A phenylalanine sat in a loop near the start of the target's chain, its aromatic ring part of a site that also included a largely nonpolar strand and helix. The target was a ketoreductase (KR) domain-containing protein from Eurotiomycetidae, possibly just one domain of it, and the binder was a 74-residue minibinder. All structures and outcomes here were computed predictions, untested by experiment.

Target sequence: MRFAVSGNAAFTGGAGMLALASARALLEHGLAGLALLDLPAALEKGDSAITTLRQDFPAAKIVTFPCDVTDAQGMNTIAQQVRDQLGSVNILCCFAGMVNCVAAEDLAIEQWRRVIDVNTTGSWIAAQAFGRYHPCHLFPER

Starting binder: DDKFIVIFFDREYIKKVLKEYKKAKKKGGKINKKERKKLAKLFKSSVSVKEFDDDDDEIEAILEILFEVVKLLS

Predicted complex (target, then binder):
């Protein structure tokens, strides 16, 4: 193995095509645990691919959480639940906006505000929620 | 383990990487060394990484893995 990855990761937009391919790659390189966060409909649509991922990596802990990245309070709750199940999270990948981007190259103008909200606010919300209880991510003024 | 790595994927930059990869692949199914270097540089500029420790080679390993995934998906 040319590169090794260790620890546990959380993915926003985790049921999307890019996220699941990235999850497989990280698991192949040693990732121990993975939390896939996405909207309920996306998790349902991706269920067979996630099931295959669990079958292919039976030693890894793979959990899913229904999640709207724009809900800051909900994200804080989910981050704690992920920590409870995996023990720690040392890698956070924010795919939420990118999943929509790959699948919806024909962005309508009425949807662009939601894309900006997911890409910017949602990523910040996730980073704060997962960083808040990580030992090395203390931000006194924030 | 004291490190916390955050990776943000920028939609527009990843879209550019995929377009450049498809264009290079279409020309003969193989991407030469120079084209591969260009694509890797474009991919790394399209991903934002936040970390408290700048000298961690793990970030580079994760980015190399994710770049291979992007190549496979196109």
């Amino acid at each position: 193995m040319r590169f090794a990855v260790s620890g546990n990761a959380a993915f926003t937009g985790g049921a999307g095509m890019l996220a699941l391919a990235s999850a497989r790659a990280l698991l192949e390189h040693g990732l121990a645990g993975l939390a896939l966060l996405d909207l309920p409909a996306a998790l349902e649509k991706g269920d067979s691919a996630i099931t295959t991922l669990r079958q292919d990596f039976p030693a890894a802990k793979i959990v899913t959480f229904p999640c709207d990245v724009t809900d800051a309070q909900g994200m804080n709750t989910i981050a704690q639940q992920v920590r409870d199940q995996l023990g720690s999270v040392n890698i956070l990948c924010c795919f939420a906006g990118m999943v929509n981007c790959v699948a919806a190259e024909d962005l309508a103008i009425e949807q662009w505000r939601r894309v900006i909200d997911v890409n910017t606010t949602g990523s910040w919300i996730a980073a704060q929620a997962f960083g808040r209880y990580h030992p090395c991510h203390l931000f006194p003024e924030r | 383990d004291d490190k916390f790595i955050v990776i943000f994927f920028d939609r527009e930059y990843i879209k550019k990487v995929l377009k450049e990869y498809k264009k290079a692949k279409k020309k003969g199914g193989k991407i030469n060394k120079k084209e591969r270097k260009k694509l890797a540089k474009l991919f790394k500029s399209s991903v934002s990484v936040k970390e408290f420790d700048d000298d961690d080679d793990e970030i580079e390993a994760i980015l190399e893995i994710l770049f291979e995934v992007v190549k496979l998906l196109s």

The first mutant changed phenylalanine 4 to leucine and glutamate 51 to proline, both in loops, and phenylalanine 8 to isoleucine in the first strand. The starting binder had no reliable placement, so its contacts were unknown. The edits were predicted to strengthen binding, and this became the working design. Binder Leu4 nestled against target Val89, Asn90, Ile91 and Phe130, binder Ile8 met target Cys94 and Ser123, and the proline made no lasting contact. Smaller side chains may have let the strand approach, though no edit was tested alone.

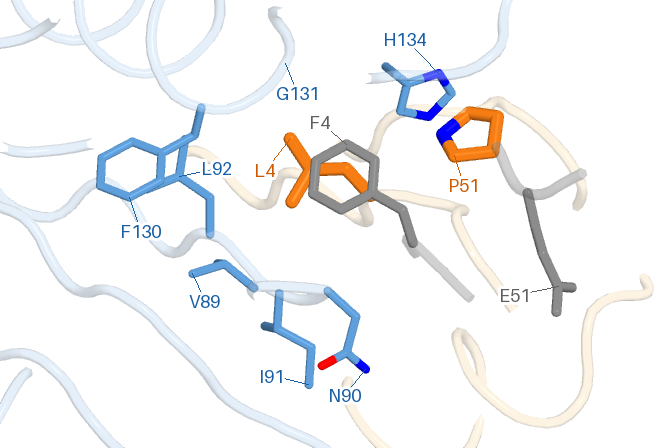
Phenylalanine 4 to leucine and glutamate 51 to proline, with target Ile91 and Phe130; old side chains are gray, new ones orange and target residues blue. Only one of the repeated predictions is pictured each time, with dashes for its possible hydrogen bonds; the text follows the consensus of the predictions, so the two can differ.

Next came isoleucine 5 to tryptophan, isoleucine 7 to methionine, tyrosine 13 to lysine and alanine 61 to phenylalanine. The isoleucines had formed backbone hydrogen bonds with target Asn90, Leu92 and Cys94, pairing strand with strand. The alanine had touched target Phe3, and the tyrosine nothing consistently. The predicted effect was negative, and the binder's placement became uncertain. Beta-branched residues, which fork next to the backbone, favor strands, so losing two may have loosened the pairing.

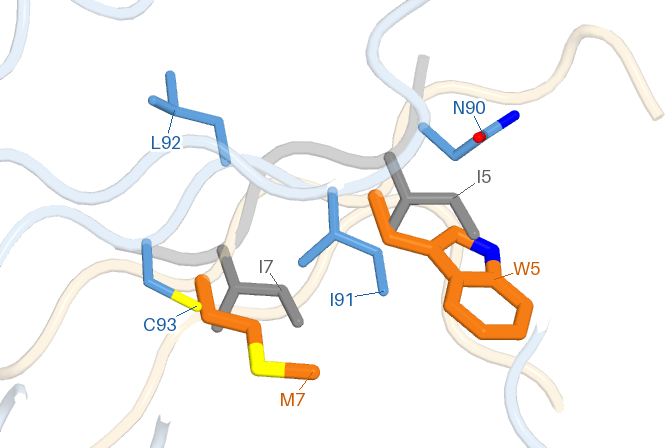
Isoleucine 5 to tryptophan and isoleucine 7 to methionine, beside target Asn90 through Cys93.

Isoleucine 7 to aspartate was combined with isoleucine 65 to glutamine. The former side chain had rested on target Cys93, and the latter, in the binder's third helix, on target Phe3, Ala25, Leu26 and His29. This mutant was predicted to bind far more weakly and had no dependable docking position. Burying a charge along the paired strand was a plausible cause, though the glutamine may have contributed.

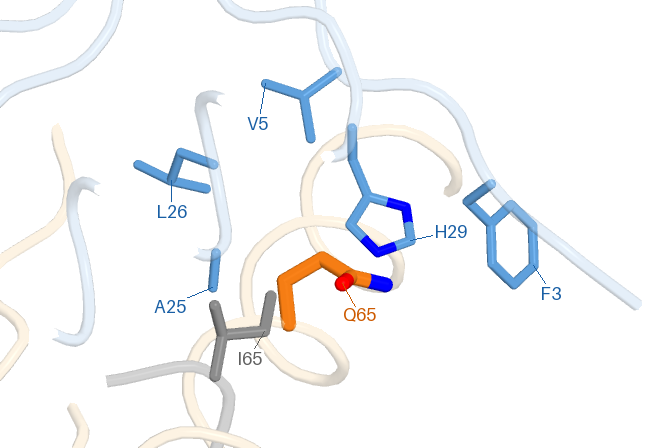
Isoleucine 65 to glutamine, among target Phe3, Ala25, Leu26 and His29.

Another mutant changed phenylalanine 52 to glutamine, at a loop position without stable target contact, and isoleucine 62 to leucine, where the third helix met target Ile91. The pair was predicted to improve binding and was kept. Binder Leu62 reached target Val5 as well as Ile91, suggesting that its different branching fitted better.

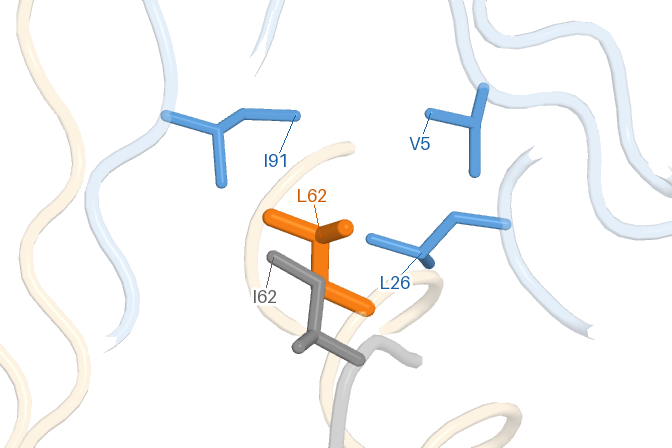
Isoleucine 62 to leucine, near target Val5, Leu26 and Ile91.

Leucine 4 to lysine came with lysine 15 to glutamate. The leucine had occupied the patch around target Ile91 and Phe130, while the lysine, in the first helix, had only grazed target Cys101. Predicted binding weakened sharply, leaving no trustworthy placement. A charge on that greasy patch was the likelier culprit.

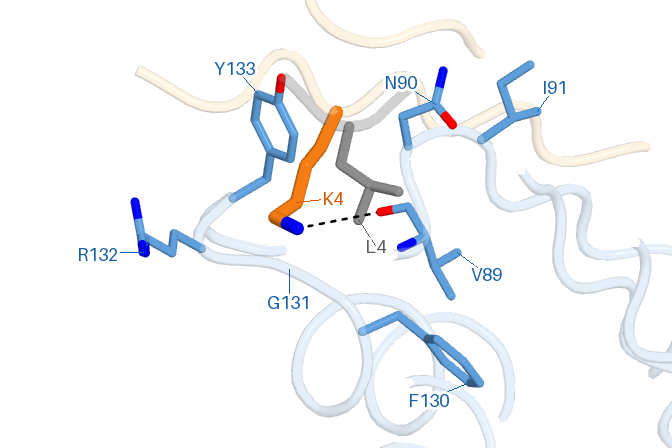
Leucine 4 to lysine, beside target Val89, Ile91 and Phe130.

The next edits were isoleucine 8 to leucine, against target Cys94 and Ser123, and leucine 73 to phenylalanine, where the third helix touched target Leu18 and Ala21. They were predicted to impair binding. The binder shifted, its Leu8 kept only target Cys94, and its Phe73 found no steady partner. Both replacements were nonpolar, so shape probably mattered.

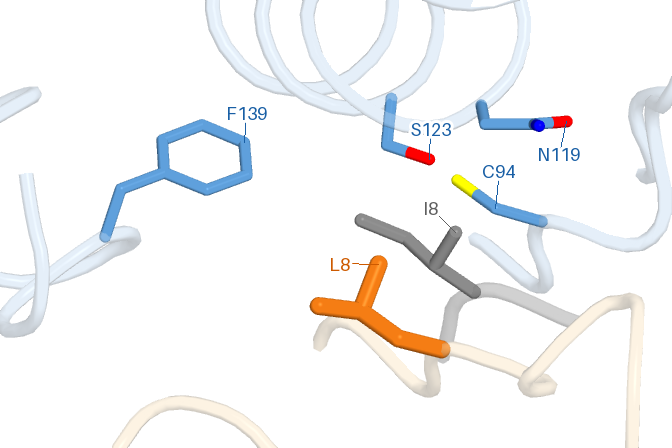
Isoleucine 8 to leucine, near target Cys94 and Ser123.

A lone edit, valine 6 to threonine, altered a strand residue lying against target Leu92. It was predicted to be helpful and joined the working design. Threonine kept valine's branched shape and added a hydroxyl, but it touched the same residue, so the contacts did not explain the gain.

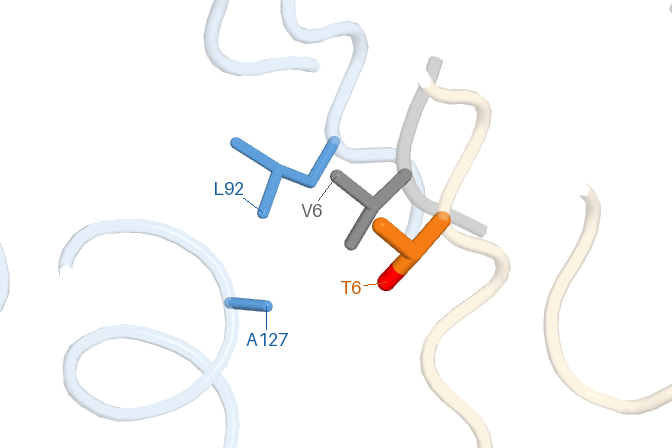
Valine 6 to threonine, with target Leu92 and Ala127.

One mutant combined lysine 3 to arginine, isoleucine 8 to aspartate, aspartate 56 to lysine and alanine 61 to aspartate. In the binder's loops, Lys3 had brushed target Val89 and Asn90, while binder Asp56 had no regular partner. The isoleucine had touched target Cys94 and Ser123, and the alanine target Phe3. Together the edits were predicted to be harmful. Binder Asp8 hydrogen-bonded to target Ser123 but left Cys94, and binder Phe9 lost its backbone bond to that cysteine. The new bond perhaps could not repay the disturbed packing and pairing.

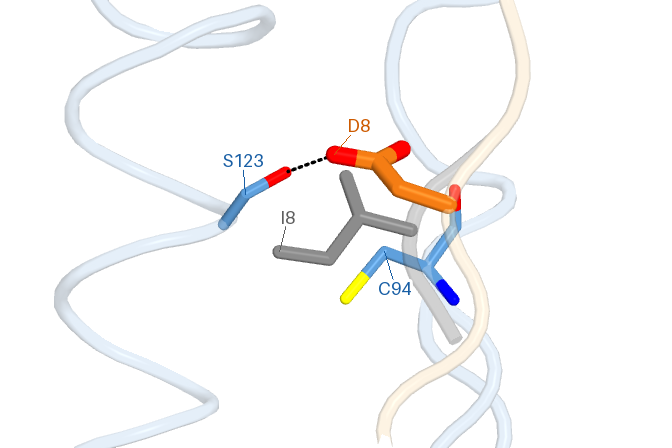
Isoleucine 8 to aspartate, beside target Cys94 and Ser123.

Lysine 3 to tyrosine revisited the light contact with target Val89 and Asn90, while glutamate 64 to asparagine changed a third-helix residue leaning on target Phe3. The predicted effect was strongly negative. The tyrosine only skimmed target Asn90, and binder positions 64 and 65 both lost target Phe3. These modest contact changes did not readily explain so large a drop.

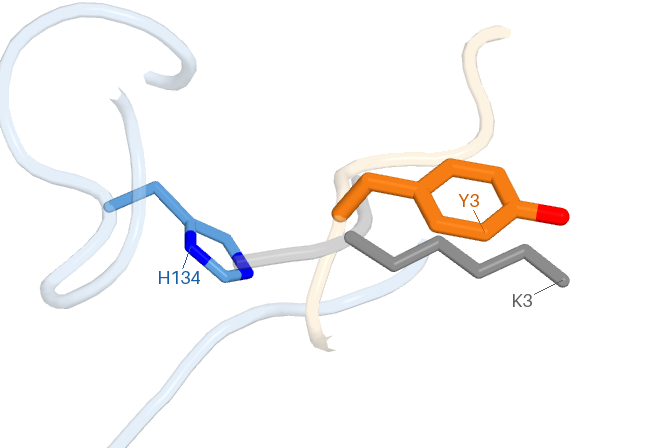
Lysine 3 to tyrosine, near target His134.

Isoleucine 65 to histidine replaced the side chain lodged among target Phe3, Ala25, Leu26 and His29. Binding was predicted to weaken. The histidine hydrogen-bonded to the backbone of target Phe3 but gave up Ala25, and binder Glu64 slipped off target Phe3. A flat, polar ring probably fitted this space poorly.

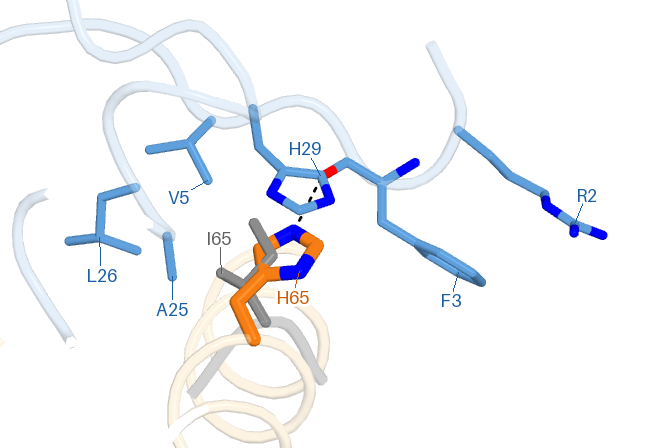
Isoleucine 65 to histidine, among target Phe3, Ala25, Leu26 and His29.

The following mutant carried lysine 50 to isoleucine, alanine 61 to asparagine, glutamate 64 to asparagine and valine 69 to alanine. The lysine, in the second strand, had lacked a steady partner; the alanine and glutamate had touched target Phe3, and the valine target Ala21 and Ser22. It was predicted to bind more tightly, and all four edits were carried forward. Binder Asn61 kept target Phe3 and hydrogen-bonded to the backbone of target Ala4, although binder Asn64 lost contact. Binder Ala69 kept both neighbors. The new bond or a closer approach of the helix may have helped. Because binder Asn64 was tolerated here, the earlier tyrosine at position 3 looked more suspect.

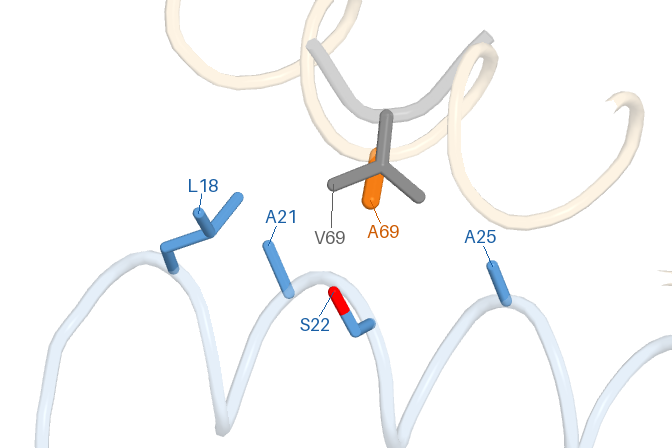
Valine 69 to alanine, facing target Ala21 and Ser22.

Glutamate 12 to aspartate shortened a first-helix side chain that had scarcely reached target Val99. The edit was predicted to be harmless but brought no clear gain, so it was not kept. The faint contact vanished and had presumably contributed little.

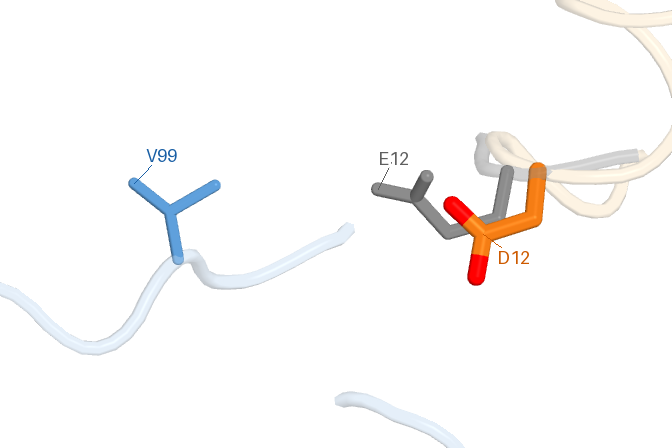
Glutamate 12 to aspartate, near target Val99.

Phenylalanine 9 to isoleucine, arginine 11 to isoleucine, alanine 69 to leucine and leucine 73 to isoleucine came together. On the target, the phenylalanine had covered Leu18 and Phe95, the arginine Val99, the alanine Ala21 and Ser22, and the leucine Met17, Leu18 and Ala21. The set was predicted to impair binding severely. Binder Ile9 lost target Leu18, and binder Ile73 barely reached it. Binder Ile11 moved to target Phe95, while binder Leu69 kept the same partners. Poorer packing around target Leu18 was one likely reason.

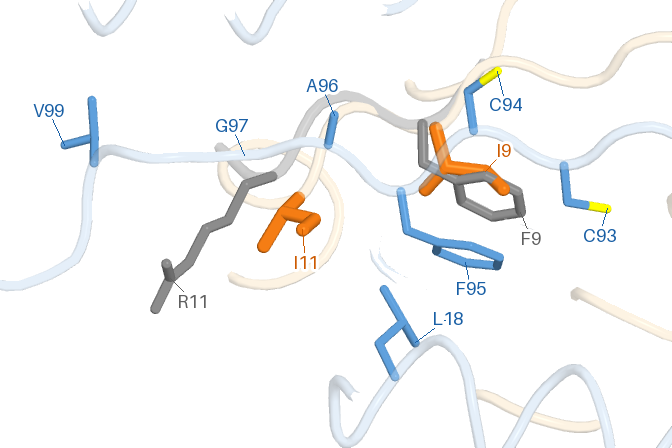
Phenylalanine 9 to isoleucine and arginine 11 to isoleucine, with target Leu18, Phe95 and Val99.

In the third helix, leucine 62 to glutamate and leucine 66 to proline replaced one side chain resting on target Ile91 and another on target Ser22 and Leu26. The mutant was predicted to bind much more weakly and could not be placed reliably. Glutamate is costly to bury and proline disrupts helices, so either could have been responsible.

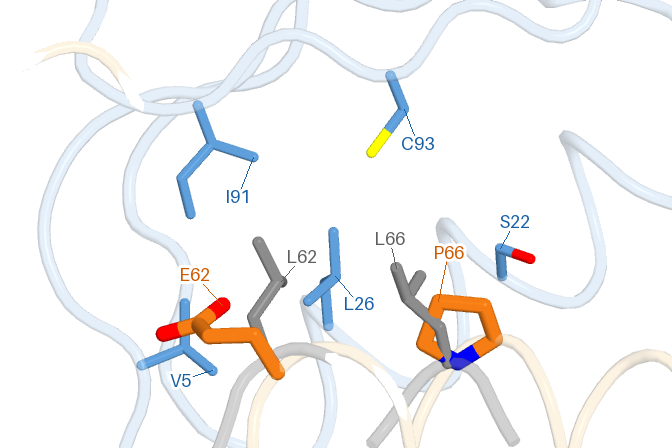
Leucine 62 to glutamate and leucine 66 to proline, near target Ser22, Leu26 and Ile91.

Isoleucine 8 to arginine, beside target Cys94 and Ser123, was paired with asparagine 61 to lysine, beside target Phe3 and Ala4. The predicted effect was negative. The arginine kept both contacts and added hydrogen bonds to target Ser123 and the backbone of target Asn119, but the lysine lost the bond to target Ala4. That loss, or the cost of stripping water from a charge, may have outweighed the additions.

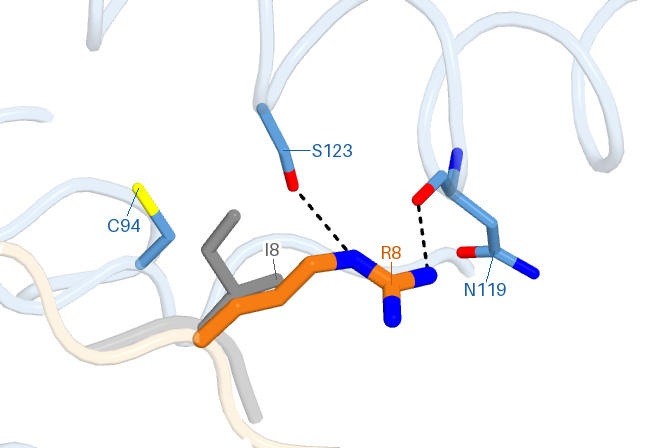
Isoleucine 8 to arginine, with target Cys94, Asn119 and Ser123.

Arginine 36 to tyrosine, at a second-helix position without lasting target contact, accompanied isoleucine 65 to threonine, against target Ala25, Leu26 and His29. These edits were predicted to strengthen binding and were retained. The tyrosine found no partner, while the threonine kept those neighbors and added target Val5. Binder Leu66 traded target Ser22 for Cys93, and binder Leu72 gained target Ala21. A smaller branched residue may have let the helix settle more snugly.

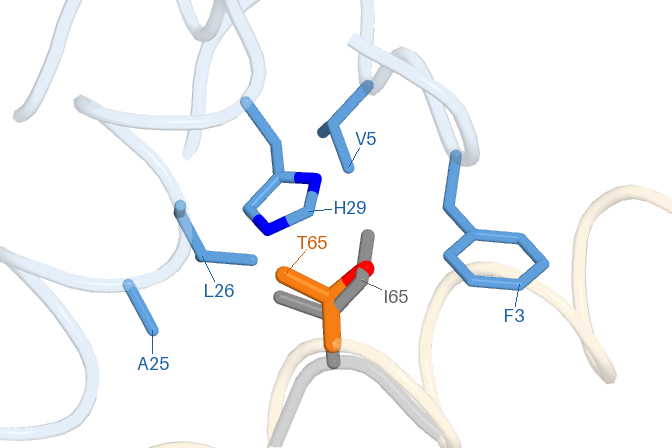
Isoleucine 65 to threonine, among target Val5, Ala25, Leu26 and His29.

That mutant was the best overall, predicted to bind far more tightly than the start, with a confidently modelled interface.

Final binder: DDKLITIIFDREYIKKVLKEYKKAKKKGGKINKKEYKKLAKLFKSSVSVIPQDDDDDEIENLLNTLFEAVKLLS

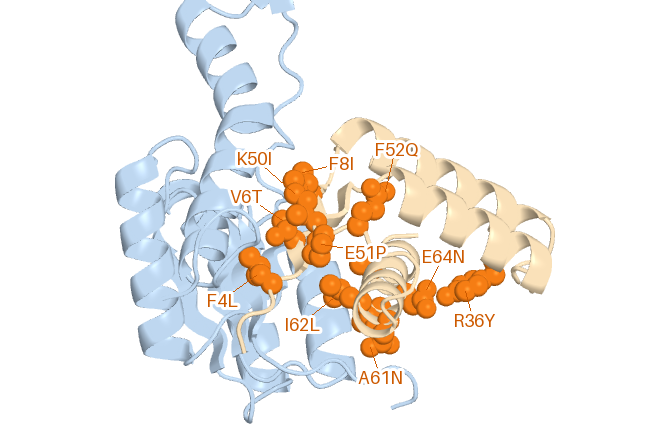
The final complex, with the target pale blue, the binder pale orange and side chains that differ from the start as orange spheres.

The predictions favored a binder strand whose backbone at positions 5, 7 and 9 paired with target Asn90, Leu92 and Cys94. Along it they favored leucine at 4 against target Phe130, beta-branched residues from 5 to 8, including threonine at 6 and isoleucine at 8, and phenylalanine at 9 against target Leu18. On the binder's third helix, they favored asparagine at 61 to bond with the target's backbone, leucines at 62, 66, 72 and 73, and compact residues at 65 and 69. They disfavored histidine at 65 and, on the less certain evidence of combined edits, tyrosine at 3, charges at 4, 7, 8, 61 and 62, proline within the helix, and reshaped side chains at 9 and 73.